The target is a Cyanovirin-N domain-containing protein from Claviceps.

Target sequence: MHALSLLAILLPLAAADTHNWCSCQSWTSGQNAKWGVNQMLSYFVCSQDFKGVAKFDVNTNRCNGLNGYKIDGDTWNGHCKAAALGYFPITMDGYMDISGTPLKVDEAVGLCR

Starting antibody Fv, numbered sequentially along each chain: VH: QVQLQESGPGLVKPSETLSLTCTVSGFSIKDGLWHWVRQAPGKGLEWLGIIDYKGQAIYNTPFTSRLTISVDTSKNQFSLKLSSVTAADTAVYYCARNGFGYFDHWGQGTLVTVSS VL: EIVLTQSPDFQSVTPKEKVTITCRASQEIGNDLHWYQQKPDQSPKLLIKHAKVLESGIPSRFSGSGSGTDFTLTINSLEAEDAATYYCQQHDDTTVTFGQGTKLEIK

The predicted pose of the binder on its target:
Amino acid sequence: MHALSLLAILLPLAAADTHNWCSCQSWTSGQNAKWGVNQMLSYFVCSQDFKGVAKFDVNTNRCNGLNGYKIDGDTWNGHCKAAALGYFPITMDGYMDISGTPLKVDEAVGLCR
Amino acid sequence: QVQLQESGPGLVKPSETLSLTCTVSGFSIKDGLWHWVRQAPGKGLEWLGIIDYKGQAIYNTPFTSRLTISVDTSKNQFSLKLSSVTAADTAVYYCARNGFGYFDHWGQGTLVTVSS
Amino acid sequence: EIVLTQSPDFQSVTPKEKVTITCRASQEIGNDLHWYQQKPDQSPKLLIKHAKVLESGIPSRFSGSGSGTDFTLTINSLEAEDAATYYCQQHDDTTVTFGQGTKLEIK
Repeated sequence: MHALSLLAILLPLAAADTHNWCSCQSWTSGQNAKWGVNQMLSYFVCSQDFKGVAKFDVNTNRCNGLNGYKIDGDTWNGHCKAAALGYFPITMDGYMDISGTPLKVDEAVGLCR
Repeated sequence: QVQLQESGPGLVKPSETLSLTCTVSGFSIKDGLWHWVRQAPGKGLEWLGIIDYKGQAIYNTPFTSRLTISVDTSKNQFSLKLSSVTAADTAVYYCARNGFGYFDHWGQGTLVTVSS
Repeated sequence: EIVLTQSPDFQSVTPKEKVTITCRASQEIGNDLHWYQQKPDQSPKLLIKHAKVLESGIPSRFSGSGSGTDFTLTINSLEAEDAATYYCQQHDDTTVTFGQGTKLEIK
């Protein structure tokens, strides 16, 4: 932790931690394991936890804030991590498909810009 | 168990500001999105707005000039202020939690009467 | 703004009969349509989410159908405690709208 970071961390500046869009990145062990953007995890988090204030774009795999809404990075990251334990795909009609076993990943993290 | 409870004055004079608070228990306000909805006596439900824990709000269009929704994370509460009220603002006011675009938890509602 | 129009506004119904309430959206909303029951002096209670999915704890005599612009709430074999006002609700964009409500009374 750098000295200037202590000052920035101690200031509750919501605007410094908010972003125009977010995605979830995930990782799962196995052959060729690597971090990458997870479309369905990102879509699930956007549609569950940000319904009404953000909308998911399947072409960019980004959850975009609507009408100037800025997504809080810490909240987004927390939701990515929670959903990694079990999430469902979103159908083409925009609803959660609970017909199968929940999807899982070993780790997840938020990526926001 | 998630619970929401509205509180505030039940009587407000015309032209003054209506002020209500919703207290959330059994769930952290930081993990949800929060709504205000109202219902005039004998009428239907009317959505007022939504807010996150950082204080970013989206208001229903007719209310953008008079309505402020705010949040106090230290008390696990969010609040409503509606200025320049008239008799048309007499209603039961509900707070509610956002689910997957639906309202899965509602407060009991509190009647606010605008009268001289 | 997406307008939801319910039909009928009011219906007097006999116990054990099938009741159908409709909700029409002014534009395409997929399955982003939800149903609530509200009894006098009570908060609304979620019945059906995403047009068709029954909320936990709701009796199986309630069902929902439809997608796009035309939606239906069905009460199969109506019971006396089902006397209430029913609302549809959408949240397809940043704004929420409700239907005007359908009041059911028991004969």

All structures and binding outcomes here are computational predictions, not experimental measurements.

Is the antibody a worse binder after VH Tyr53His? No, it is predicted to bind better, and this candidate becomes the incumbent, the best design so far. The starting design has no reliable pose, whereas the new CDR-H2 histidine rests against target Asp72 and Thr75. The smaller ring may fit this polar patch more easily.

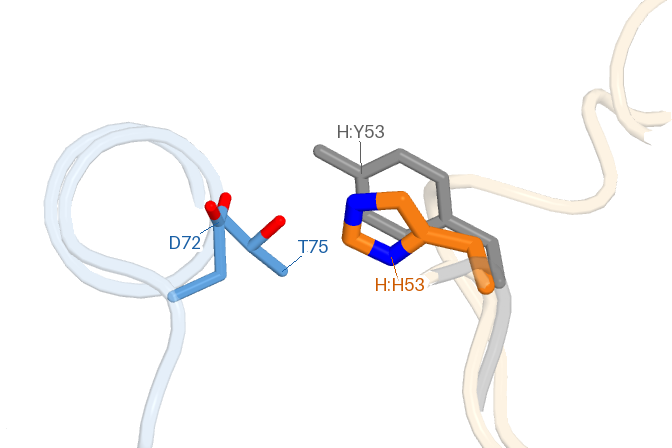
VH Tyr53His beside target Asp72 and Thr75, with the old side chain gray, the new one orange and target residues blue. The close-ups each come from a single predicted structure, whose polar contacts are dashed; the description keeps to bonds found in a majority of the models.

Do VL His50Trp and His91Trp together improve or spoil binding? They spoil predicted binding badly, so the incumbent stays. VL His50 has no consistent contact, but VL His91 makes a backbone hydrogen bond to target Lys51 and lies against target Gly52. With both tryptophans, no convincing pose emerges. Crowding is plausible, though neither substitution can be blamed alone.

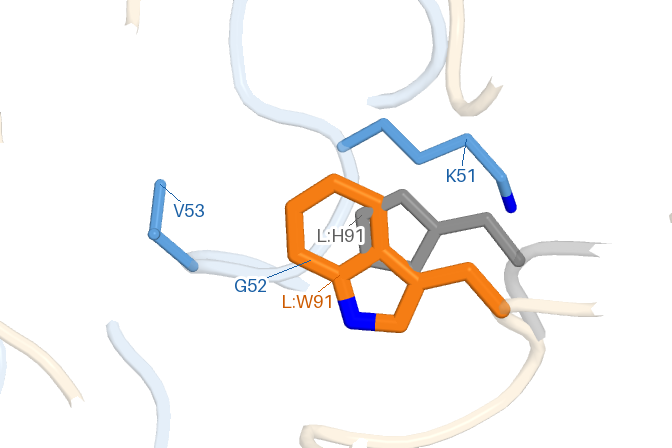
VL His91Trp near target Lys51, Gly52 and Val53.

Would VL Asp93Trp help or hurt the interaction? It is predicted to hurt greatly and is dropped. This CDR-L3 aspartate forms a salt bridge with target Lys55. Tryptophan replaces the charge with a bulky ring, which may be why the candidate cannot be placed reliably.

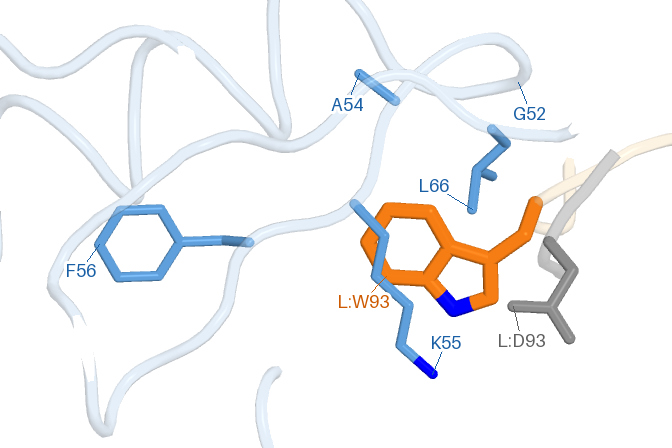
VL Asp93Trp with target Lys55, Phe56 and Leu66.

Does the antibody bind less well with VH Asp52Ser and VL Asp32Tyr? Yes, modelled binding is far worse, and neither is kept. In the incumbent, VH Asp52 touches and hydrogen-bonds to target Tyr69, while VL Asp32 forms a salt bridge with target Lys51. The candidate's pose is uncertain, and losing either carboxylate could be responsible.

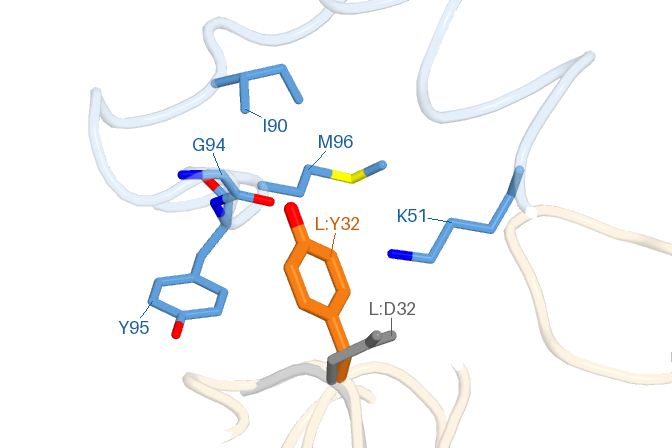
VL Asp32Tyr laid onto the incumbent's pose, near target Lys51 and Tyr95.

Does VH Asp52Val tend to improve or spoil binding? It spoils it severely in the prediction, so the aspartate stays. Valine's side chain cannot reproduce the hydrogen bond to target Tyr69, and the complex loses its defined arrangement. This lone substitution suggests that the polar contact matters.

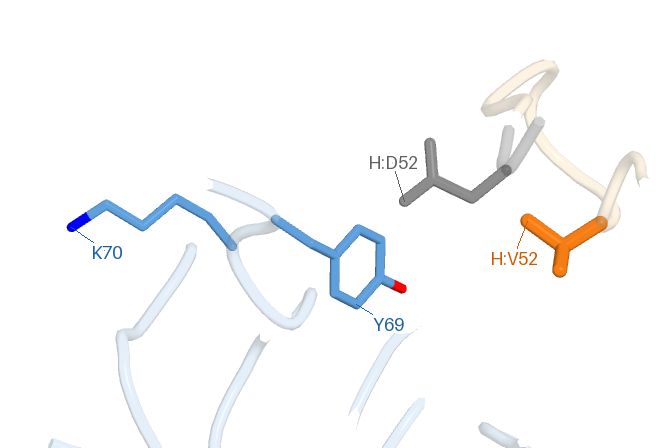
VH Asp52Val beside target Tyr69 and Lys70.

Would VH Gly32Tyr with VH Asn98Thr help or hurt? The pair is predicted to help, and both enter the incumbent. Neither glycine nor tyrosine at VH 32 holds a consistent contact, and the threonine gives up the asparagine's faint touch on target Lys51, so direct contacts do not explain the gain.

Elsewhere, VH Phe100 gains a hydrogen bond to target Gln48, backbone to backbone. VL His91 shifts its packing from target Gly52 to Lys51, and VL Asp93 settles against target Lys55.

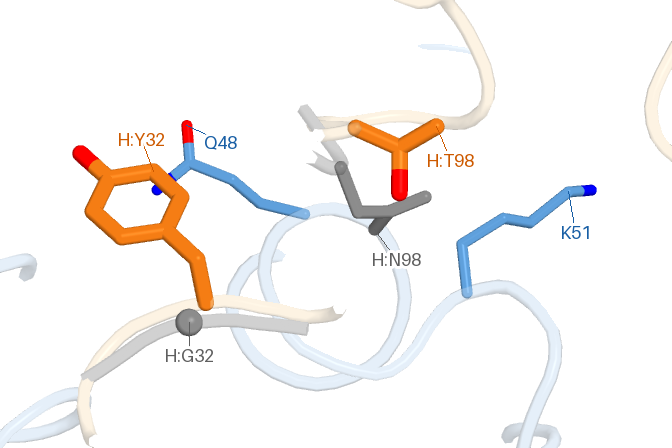
VH Gly32Tyr and Asn98Thr with target Gln48 and Lys51.

Is the candidate with VH Gln56Asn a worse binder than the incumbent? Yes, it is computed to be much worse and is set aside. The glutamine lies against target Tyr69 and Lys70 and hydrogen-bonds to the latter's backbone. Asparagine offers the same amide on a shorter arm, so insufficient reach may explain why no dependable pose results.

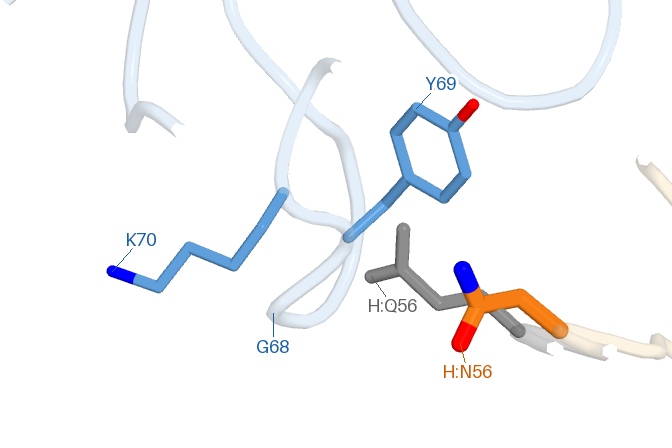
VH Gln56Asn near target Gly68, Tyr69 and Lys70.

Is binding improved or spoiled by VH Lys54Arg with VL Gly30Asp? Predicted binding falls sharply, and the incumbent stands. VH Lys54 forms salt bridges with target Asp17 and Asp72. Arginine still touches target Asp72 but trades those bridges for a hydrogen bond to the backbone of target Lys70. VL Gly30 grazes target Tyr95, while its replacement finds no steady partner.

New packing appears on target Ile90 and Tyr95, but VH Phe100 loses its backbone bond to target Gln48. The lost bridges are a plausible cost, although the substitutions are not tested separately.

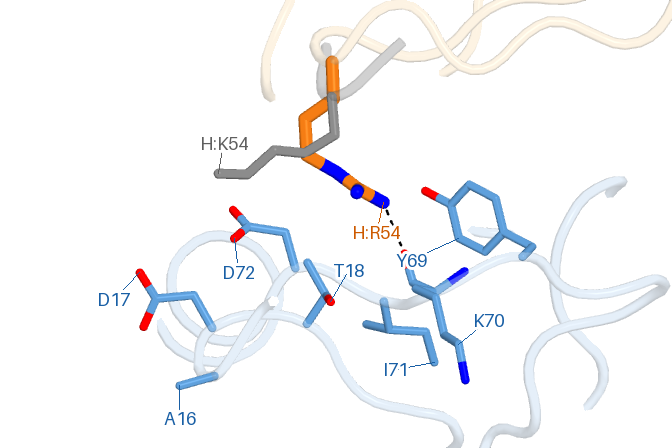
VH Lys54Arg with target Asp17, Lys70 and Asp72.

Would combining VH His53Thr, VL Asn31Phe and VL Asp93Ile help or hurt? The combination hurts modelled binding heavily and is discarded. In the incumbent, VH His53 meets target Asp72 and Thr75, and VL Asn31 meets target Tyr95. VL Asp93 pairs with target Lys55 and shares a backbone hydrogen bond with target Gly52. Isoleucine cannot keep the salt bridge, but with several changes and an unresolved pose, the cause stays open.

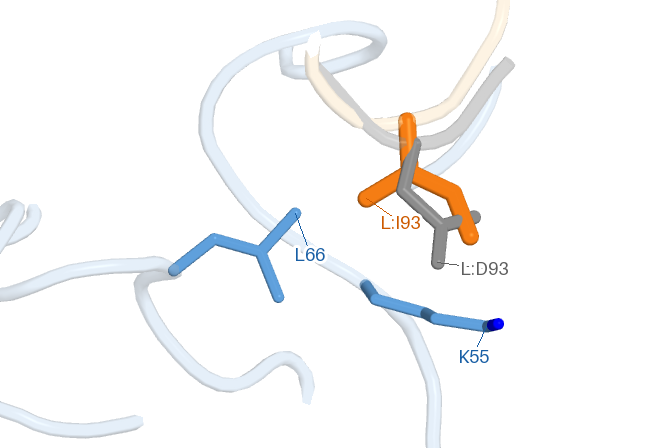
VL Asp93Ile laid onto the incumbent's pose, near target Lys55 and Leu66.

Is the antibody a worse binder after VL Asp93His alone? Yes, it is predicted to be far worse, so the aspartate remains. Histidine is polar, yet it too leaves the pose uncertain. Tryptophan, isoleucine and histidine all lack a negative charge, which points to the salt bridge with target Lys55 as important in this setting.

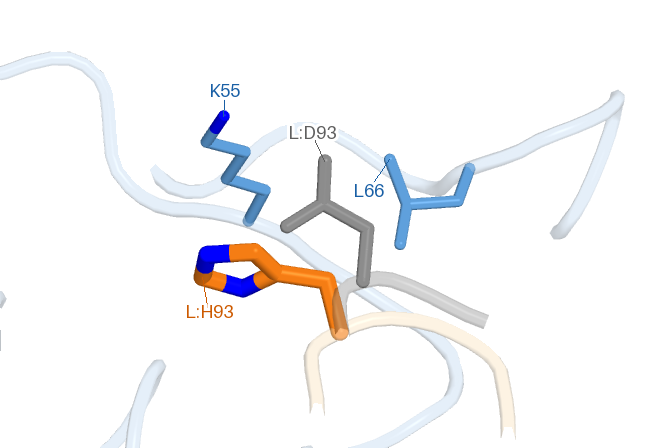
VL Asp93His beside target Lys55 and Leu66.

Do VH Asp52Phe, VL Asn31Trp and VL His50Phe improve or spoil binding? They spoil expected binding by a wide margin, and none is retained. The original residues respectively hydrogen-bond to target Tyr69, rest on target Tyr95 and brush target Met96. The aromatic replacements yield no trustworthy pose. Given the valine result, losing VH Asp52 may be enough to explain this.

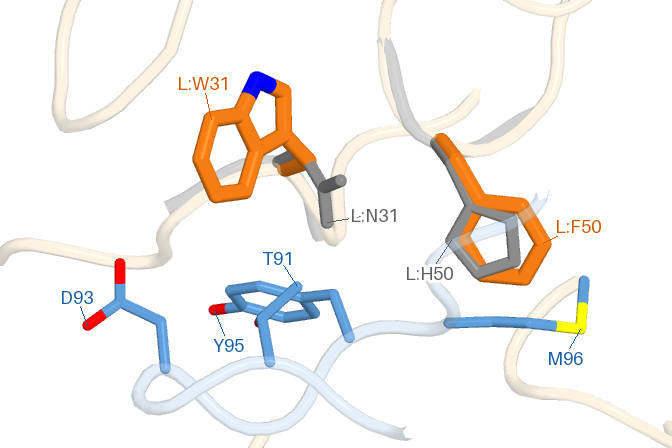
VL Asn31Trp and His50Phe laid onto the incumbent's pose, near target Asp93, Tyr95 and Met96.

Would VH Asp31Tyr with VH Phe100Met help or hurt? The pair hurts predicted binding and is not carried forward. The tyrosine keeps the aspartate's backbone hydrogen bond to target His79 and adds contact with target Thr75. In CDR-H3, phenylalanine nestles against target Phe44, Ser47, Gln48 and Met96, of which methionine retains only Phe44 and Gln48. A flexible chain may fill this site less well than a ring, though VL contacts also shift.

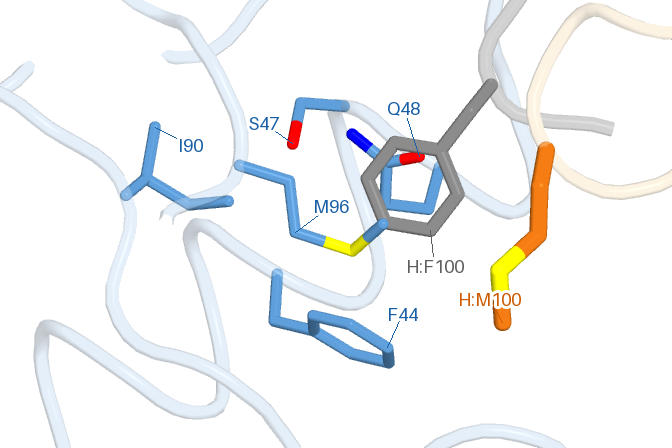
VH Phe100Met among target Phe44, Ser47, Gln48 and Met96.

Does the antibody bind less well after VH Lys30Asp and VL Asp32Leu? Yes, computed binding is far worse, leaving the incumbent in place. VH Lys30 only skims target Thr75, whereas VL Asp32 forms a salt bridge with target Lys51 and touches target Tyr95. The candidate has no clear pose. As with tyrosine at VL 32, the missing bridge is a suspect, but neither candidate isolates it.

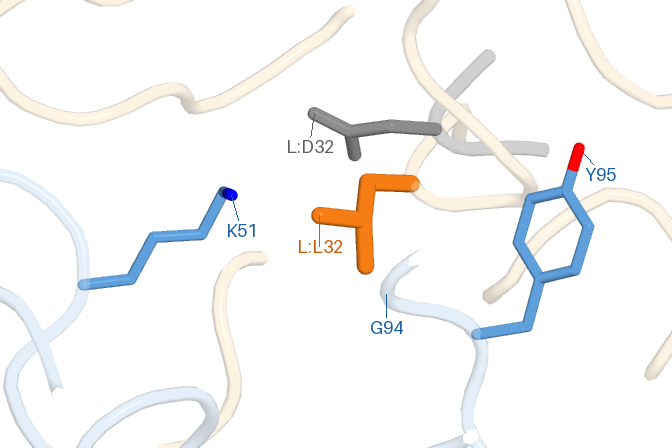
VL Asp32Leu near target Lys51, Gly94 and Tyr95.

Do VH Asp31Tyr, VL Asn31Arg and VL Asp92Glu improve or spoil binding? They greatly improve predicted binding, and all three join the incumbent. VH 31 exchanges its backbone bond to target His79 for packing against target Asp49, His79 and Ala82. VL 31 moves from target Tyr95 to a salt bridge with target Asp93. Where VL Asp92 hardly reaches target Lys51, the longer glutamate forms salt bridges with target Lys51 and Lys55.

VH Lys30 and Tyr32 also gain backbone hydrogen bonds, to target His79 and Asp49 respectively, while VH Lys54 loses its bridge to target Asp72. Better charge pairing and packing may both contribute. VH Asp31Tyr also appears in a losing candidate, so its own effect is unclear.

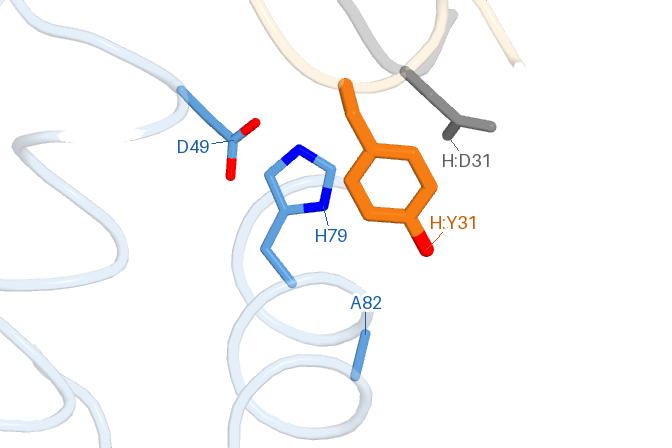
VH Asp31Tyr with target Asp49, His79 and Ala82.

Would VH Tyr32Phe with VH Ile50Asp help or hurt? They are predicted to hurt severely, and the incumbent holds. VH Tyr32 now leans on target Gln48 alongside its backbone bond to target Asp49, while VH Ile50 just grazes target Val53. The candidate cannot be positioned with confidence. A charge beside that valine may be costly, but the missing hydroxyl could matter too.

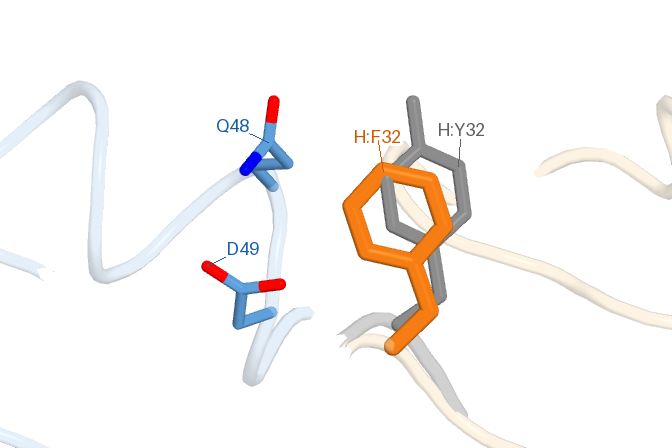
VH Tyr32Phe laid onto the incumbent's pose, beside target Gln48 and Asp49.

The best design in the series carries VH Asp31Tyr, Gly32Tyr, Tyr53His and Asn98Thr with VL Asn31Arg and Asp92Glu. It has a confidently modelled interface and is predicted to bind far better than the start.

Its sequence: VH: QVQLQESGPGLVKPSETLSLTCTVSGFSIKYYLWHWVRQAPGKGLEWLGIIDHKGQAIYNTPFTSRLTISVDTSKNQFSLKLSSVTAADTAVYYCARTGFGYFDHWGQGTLVTVSS VL: EIVLTQSPDFQSVTPKEKVTITCRASQEIGRDLHWYQQKPDQSPKLLIKHAKVLESGIPSRFSGSGSGTDFTLTINSLEAEDAATYYCQQHEDTTVTFGQGTKLEIK

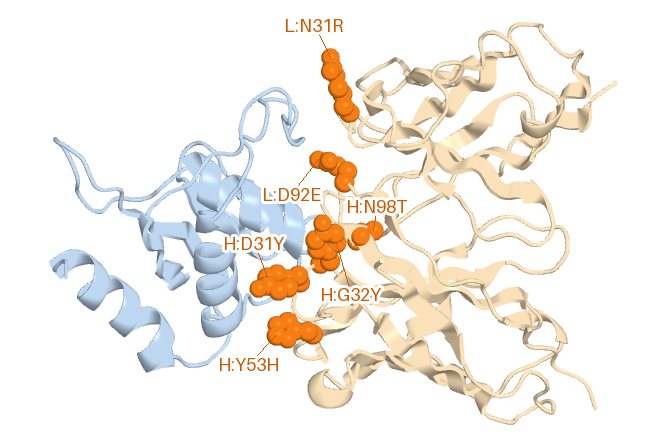
The final complex, with the target pale blue, the binder pale orange and side chains that differ from the start as orange spheres.

So what does this target want from a binder? On VL, the predictions favor complementary charges: Asp32 and Glu92 facing target Lys51, Glu92 also reaching target Lys55, and Arg31 facing target Asp93. VL Asp93 is not among the final contacts, but every earlier candidate replacing it fares much worse.

On VH, they favor polar CDR-H2 residues: Asp52 at target Tyr69, His53 at target Thr75, Lys54 beside target Asp72, and Gln56 reaching the backbone of target Lys70. Aromatic and hydrophobic residues supply packing, with VH Tyr31 and Tyr32 on the target's helices, VH Leu33 against target Phe50 and Val53, and VH Phe100 against target Phe44 and Met96.

The predictions argue against removing the acids at VH 52 and VL 93 or shortening VH Gln56. Less directly, they warn against adding bulky aromatics to the VL loops, since every candidate that does so falls far behind.